# Replacements in a nanobody directed at a cupin protein

A phenylalanine set between two glycines in a loop marked the site examined on the target, a quercetin dioxygenase-like cupin family protein from Pseudomonadota.

Target sequence: MTDRQNPLPWVETGGGVSRRVLSHSPEVMLVEFRFGPDGFGAPHHHPHIQATYVREGRFEFTIDGVAHVISAGDTLIVPSNAVHSCRALEPGTLIDVFTPRRDDFL

Starting nanobody sequence: QLQLVESGGGLVQAGGSMRLSCAASGTIDDYLVGWHRQAPGKQRELVARIIEEYTHYDDSVKGRFTISRDNTKNTVYLQMNSLKVEDTAVYYCAAEKVTWGGSSSPKTYWGQGTQVTVSS

All structures and effects on binding reported here came from computation, and none was measured. A script chose the replacements, and each trial was built on and compared with the best design so far. Residues were numbered sequentially along each chain, not by an antibody scheme.

## Trial 1: H56->D + K97->N

H56->D + K97->N improved predicted binding and was carried forward. The starting nanobody could not be placed reliably on the target, whereas in the variant D56 in CDR2 formed a salt bridge with target R87. N97 in CDR3 made no consistent contact. The charge pair was the likelier cause of the gain, although neither replacement was tested alone.

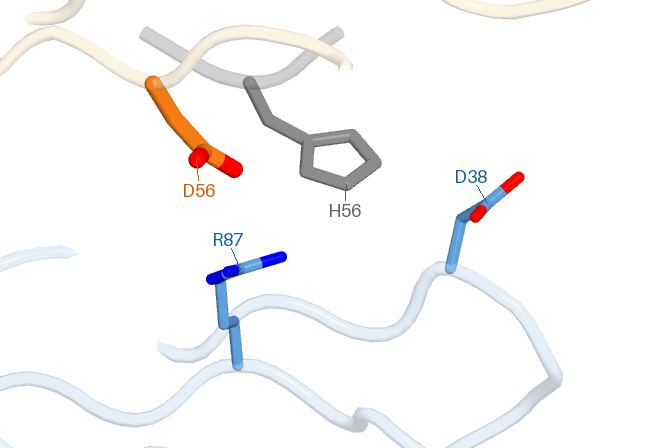
H56->D is shown with target D38 and R87, with the old side chain gray, the new one orange and target residues blue. Each close-up shows one of several predicted models, with close polar atoms joined by dashes; only those that persist from model to model count as bonds in the text.

## Trial 2: L32->T + V98->W

L32->T + V98->W came out far behind in the prediction and was discarded. L32 in CDR1 had rested against target F40, and V98 in CDR3 had grazed target T13, G15 and A42. The variant had no dependable binding mode. The smaller, polar threonine may have covered the phenyl ring poorly, or tryptophan may have been too bulky.

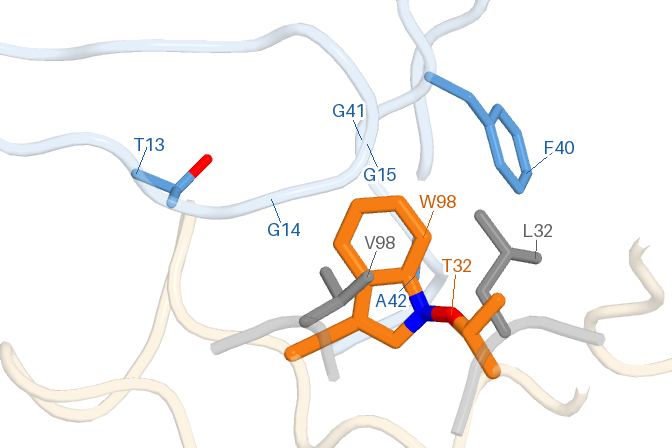
L32->T + V98->W is shown with target T13, G14, G15, F40, G41 and A42.

## Trial 3: N97->K + G101->Y

Predicted binding was essentially unchanged by N97->K + G101->Y, and this CDR3 pair was not kept. Y101 preserved the glycine's backbone hydrogen bond to target R19 and added packing against target D104. The restored lysine brushed target T13 and G14, while binder P106 lost its packing against target G14. Tolerance of the lysine fitted the idea that D56 had supplied the earlier gain.

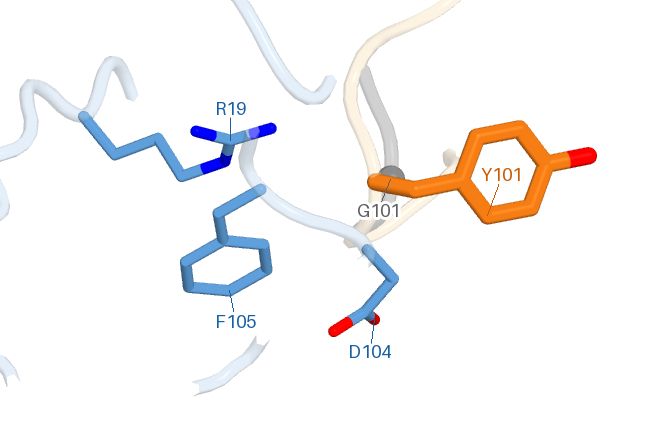
G101->Y is shown with target R19, D104 and F105.

## Trial 4: I51->P + G101->A

The I51->P + G101->A variant was predicted to bind far more weakly and was dropped. I51 in CDR2 had lain against target A42 and the G101 backbone had bonded to target R19, but no reliable complex now emerged. Since position 101 had accepted tyrosine, the more plausible cause was proline, which could both remove nonpolar packing and distort the backbone.

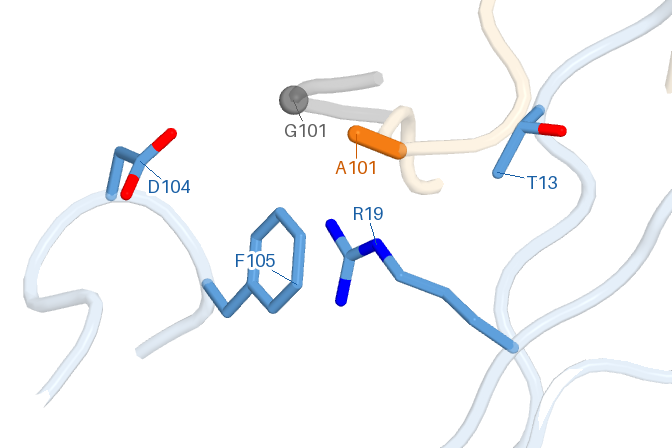
G101->A is overlaid on the earlier design's pose, with target T13, R19, D104 and F105.

## Trial 5: P106->A

P106->A came out ahead in the prediction and joined the best design so far. The CDR3 proline had packed against target E12 and G14. Alanine instead lay against target T13 and made a backbone-to-backbone hydrogen bond with target E12. Nearby, binder S105 gained a hydrogen bond to that glutamate's backbone, and the binder's G102 backbone bonded to target R19 and D104. Proline lacks an amide hydrogen and restricts the chain, so its removal probably let CDR3 pair with the target strand.

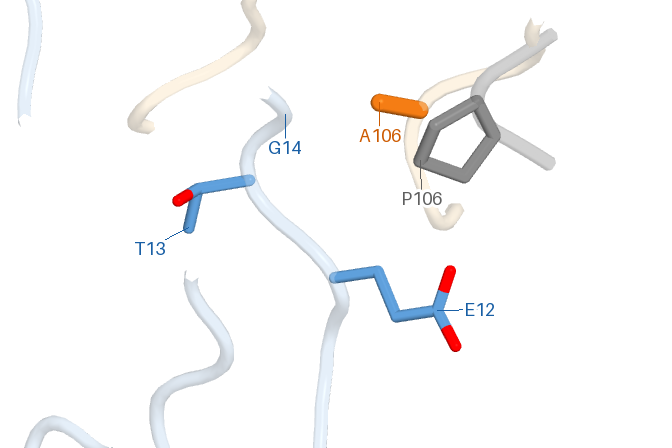
P106->A is shown with target E12, T13 and G14.

## Trial 6: N97->H + S105->H

N97->H + S105->H sharply reduced predicted binding and was rejected. Binder position 97 merely exchanged a faint contact with target T13 for one with G14. H105, however, lost the serine's hydrogen bond and packing with target E12. Binder A106 also lost its hold on the strand, and binder G102 its bond to target R19, suggesting that a bulky ring had unsettled this stretch of CDR3.

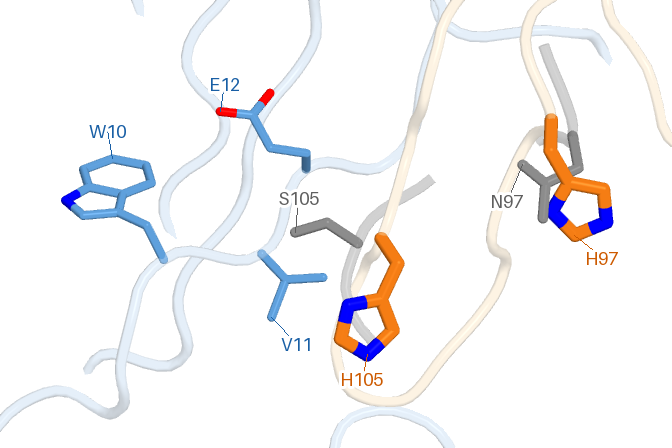
N97->H + S105->H is shown with target W10, V11 and E12.

## Trial 7: R49->W + E96->L

With R49->W + E96->L the design fell far behind in the prediction and was set aside. R49 in CDR2 had bonded to the backbone of target D38 and leaned on F40. E96 in CDR3 had bonded to the backbone of target G15 and lain against G14. The variant could not be placed with confidence, perhaps because the hydrophobic substitutes failed to reproduce one or both bonds.

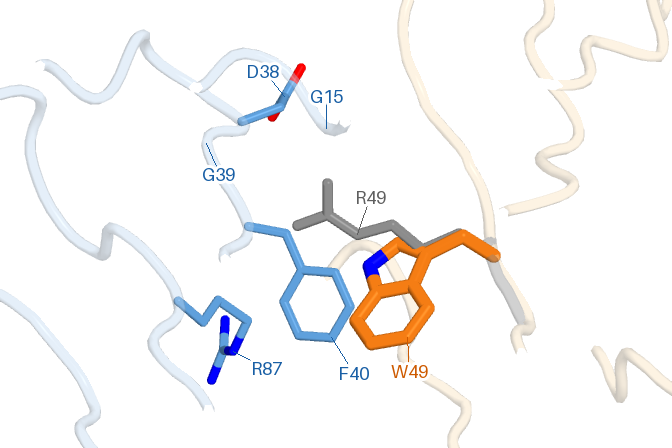
R49->W is overlaid on the earlier design's pose, with target G15, D38, G39, F40 and R87.

## Trial 8: Y54->F

Y54->F left predicted binding about the same and was not adopted. Either ring at this CDR2 position packed against target P43, so the tyrosine hydroxyl appeared to contribute little.

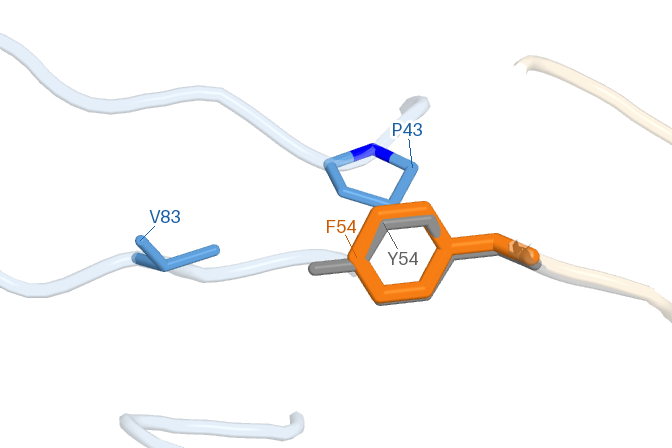
Y54->F is shown with target P43 and V83.

## Trial 9: E96->S + G102->H

Predicted binding was reduced by E96->S + G102->H, which was not kept. The short serine only grazed target G15, losing the glutamate's hydrogen bond and packing. H102 kept the backbone bond with target D104, packed against it and gained contacts with target L106. Target R19 lost its bonds to binder residues 100 and 102 and gained one to binder G101. The new contacts apparently did not offset the losses.

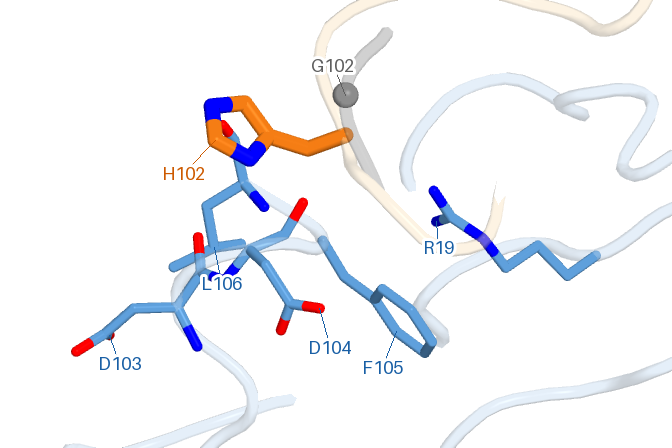
G102->H is shown with target R19, D103, D104, F105 and L106.

## Trial 10: D56->L + S105->P

D56->L + S105->P gave a variant predicted to bind much more weakly, and it was discarded. No credible complex was obtained. Leucine could not form the aspartate's salt bridge with target R87, and proline could not donate the serine's hydrogen bond to target E12. This trial alone did not separate the two effects.

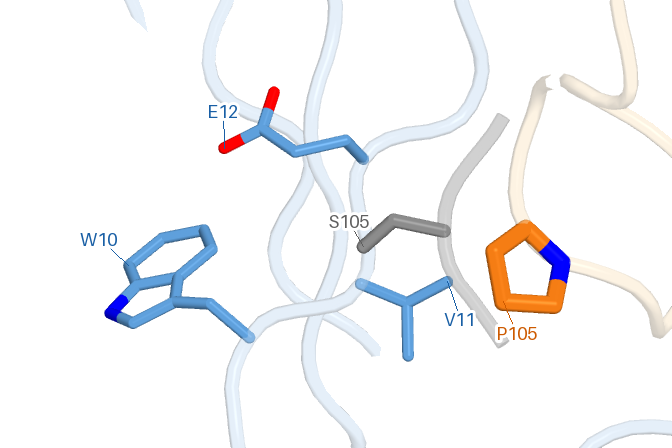
S105->P is shown with target W10, V11 and E12.

## Trial 11: S105->P + K107->Q

S105->P + K107->Q came out about level in the prediction and was not retained. P105 kept only a glancing contact with target E12, and neither residue at CDR3 position 107 engaged the target steadily. The serine's hydrogen bond thus seemed dispensable here, which pointed to D56->L as the main liability in the preceding trial.

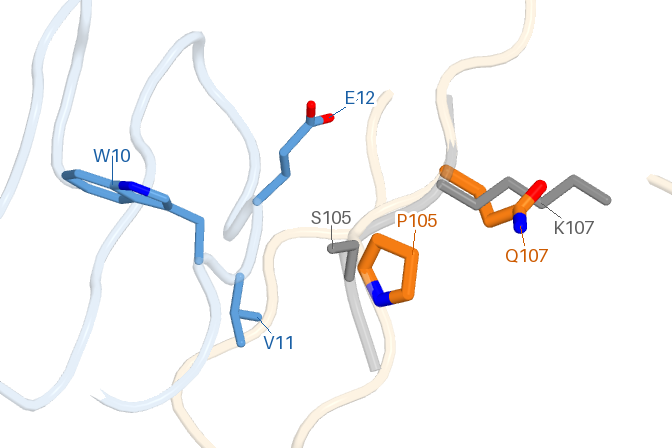
S105->P + K107->Q is shown with target W10, V11 and E12.

## Trial 12: W100->M

Predicted binding hardly moved with W100->M, so tryptophan stayed. W100 in CDR3 had packed against target G41, A42 and H44, with a backbone bond to target R19. Methionine still reached target H44, and its backbone bonded to target R102. A flexible nonpolar side chain appeared to be an adequate substitute for the indole.

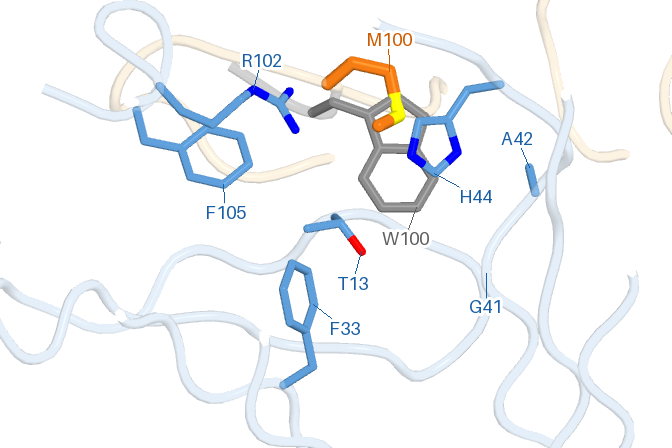
W100->M is shown with target T13, F33, G41, A42, H44, R102 and F105.

## Trial 13: G101->Y + S105->A

G101->Y + S105->A came out behind in the prediction and was dropped. Tyrosine packed against target D104, which glycine had only brushed, while alanine lost the serine's bond to target E12. Binder T99 gained a bond to that glutamate's backbone, but binder W100 lost its bond to target R19. Both positions had tolerated change before, so the cost may have arisen from the combination.

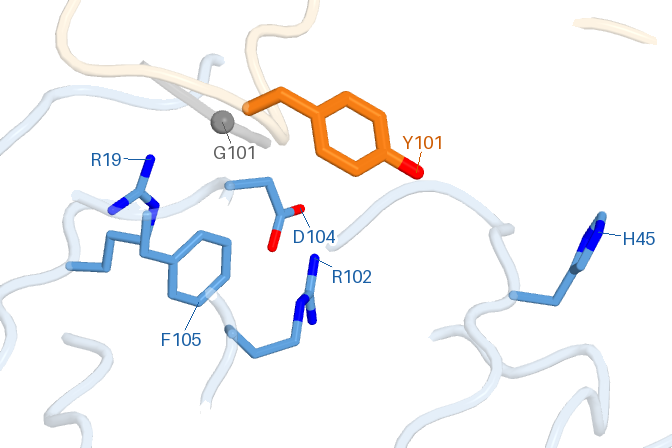
G101->Y is shown with target R19, H45, R102, D104 and F105.

## Trial 14: G101->Y + G102->I

G101->Y + G102->I greatly reduced predicted binding and was rejected. Y101 again lay against target D104, but I102 lost the backbone bond with that residue while keeping the one to target R19. Binder W100 lost its bond to target R19 and its packing against A42. Replacing both adjacent glycines may have denied the loop a shape it needed.

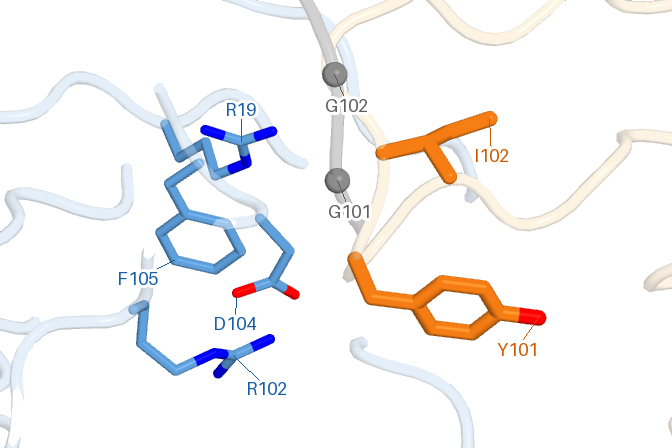
G101->Y + G102->I is shown with target R19, R102, D104 and F105.

## Trial 15: T99->I + G102->E

The T99->I + G102->E variant was predicted to bind more weakly and was not kept. In CDR3, I99 retained the backbone bond with target T13 but lost the threonine's packing there. E102 retained the bonds to target R19 and D104. These small changes explained little, although repulsion between the new glutamate and target D104 was possible.

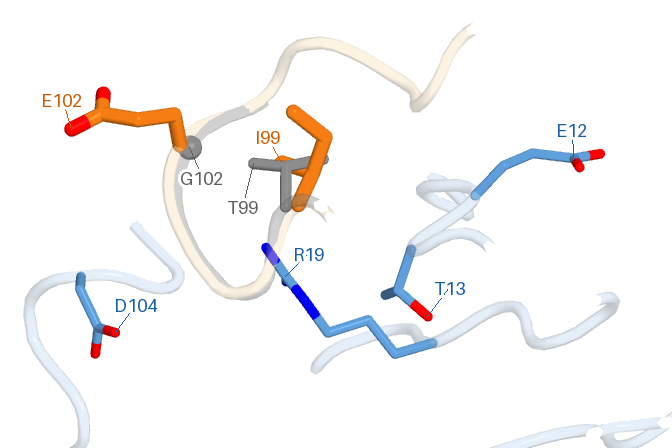
T99->I + G102->E is shown with target E12, T13, R19 and D104.

## Trial 16: E96->D + S105->I

E96->D + S105->I finished behind the best design so far in the prediction and was discarded. Aspartate kept the charge but lost the bond to target G15, suggesting that reach mattered. I105 made no lasting contact, binder A106 came away from target E12 and T13, and binder G102 lost its bond to target R19, much as in trial 6. New packing of binder Y54 against target F40 did not compensate.

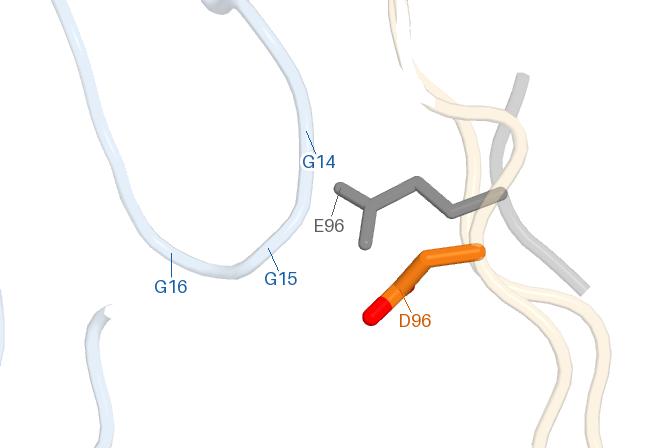
E96->D is shown with target G14, G15 and G16.

## Trial 17: G101->F + S104->E

With G101->F + S104->E the nanobody was predicted to bind more tightly, and both replacements were carried forward. G101 had brushed target R19, D104 and F105, whereas F101 skimmed target H44, H45, H46, R102 and D104. Binder E104 grazed target V11, as the serine had, and also E12.

Elsewhere, binder T99 gained hydrogen bonds to target E12 and R19, and binder W100 gained packing against target T13 while losing its bond to R19. Binder G102 lost its backbone-to-backbone pairing with target D104, and binder A106 its packing against target T13. Because the new side chains touched so lightly, the gain may have reflected a resettling of CDR3, and neither could be credited alone.

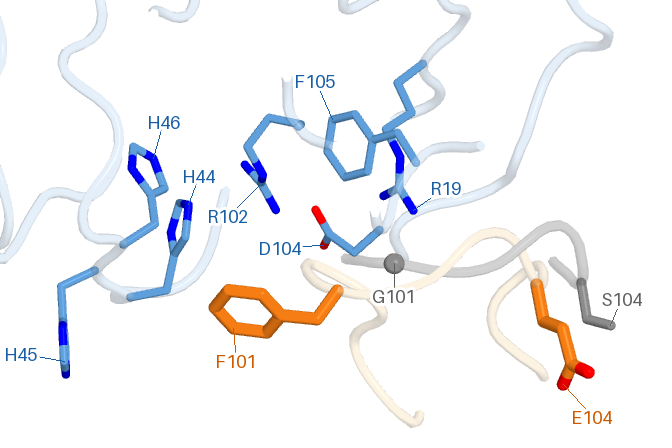
G101->F + S104->E is shown with target R19, H44, H45, H46, R102, D104 and F105.

## Trial 18: A106->K

A106->K came out far behind in the prediction, and alanine was retained. The A106 backbone had bonded with target E12, but the variant had no trustworthy placement. Lysine could in principle make the same bond, so its length or charge was the probable obstacle.

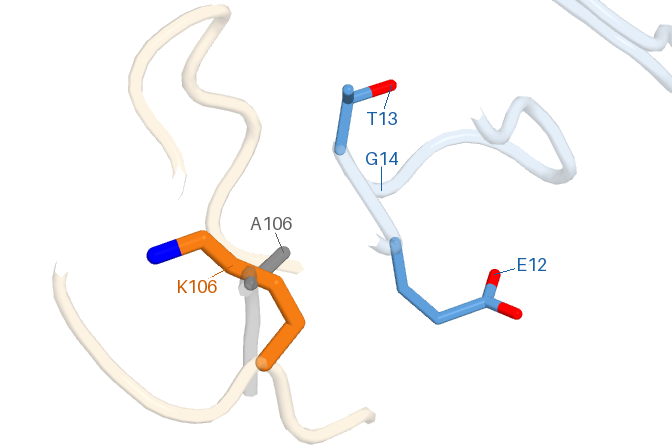
A106->K is shown with target E12, T13 and G14.

## The design with H56->D + K97->N + G101->F + S104->E + P106->A

The design from trial 17 was the best overall and came out far ahead of the start in the prediction. Its interface was modelled with moderate confidence.

Final nanobody sequence: QLQLVESGGGLVQAGGSMRLSCAASGTIDDYLVGWHRQAPGKQRELVARIIEEYTDYDDSVKGRFTISRDNTKNTVYLQMNSLKVEDTAVYYCAAENVTWFGSESAKTYWGQGTQVTVSS

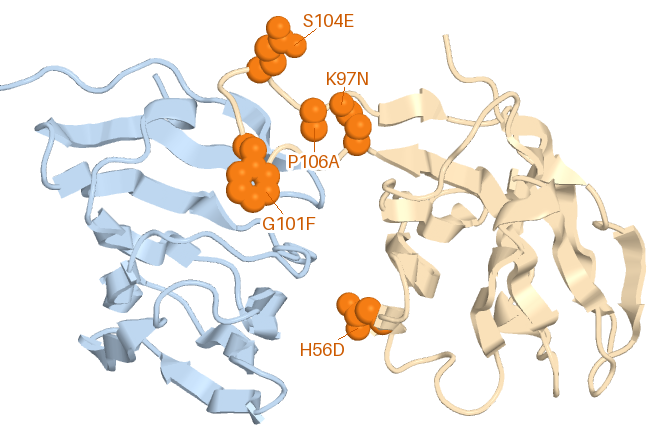
The whole final complex is shown with the target pale blue, the binder pale orange and side chains that differ from the start as orange spheres.

Around the target's F40 loop, the predictions favored an acidic residue at binder position 56, facing target R87. They also favored keeping binder L32 and R49 against target F40, binder I51 against target A42, and the long binder E96 reaching target G15, although these were changed only in paired replacements. Either tyrosine or phenylalanine served at binder position 54, and either tryptophan or methionine at 100.

Along CDR3, the predictions favored a backbone free to hydrogen-bond with target E12, T13 and R19, with threonine at binder position 99, glycine at 102 and alanine at 106. Phenylalanine at 101 together with glutamate at 104 was also favored. The clearest things to avoid were proline and, especially, lysine at 106. Paired trials further argued against leucine at 56, proline at 51, tryptophan at 49 or 98, and histidine or isoleucine at 105.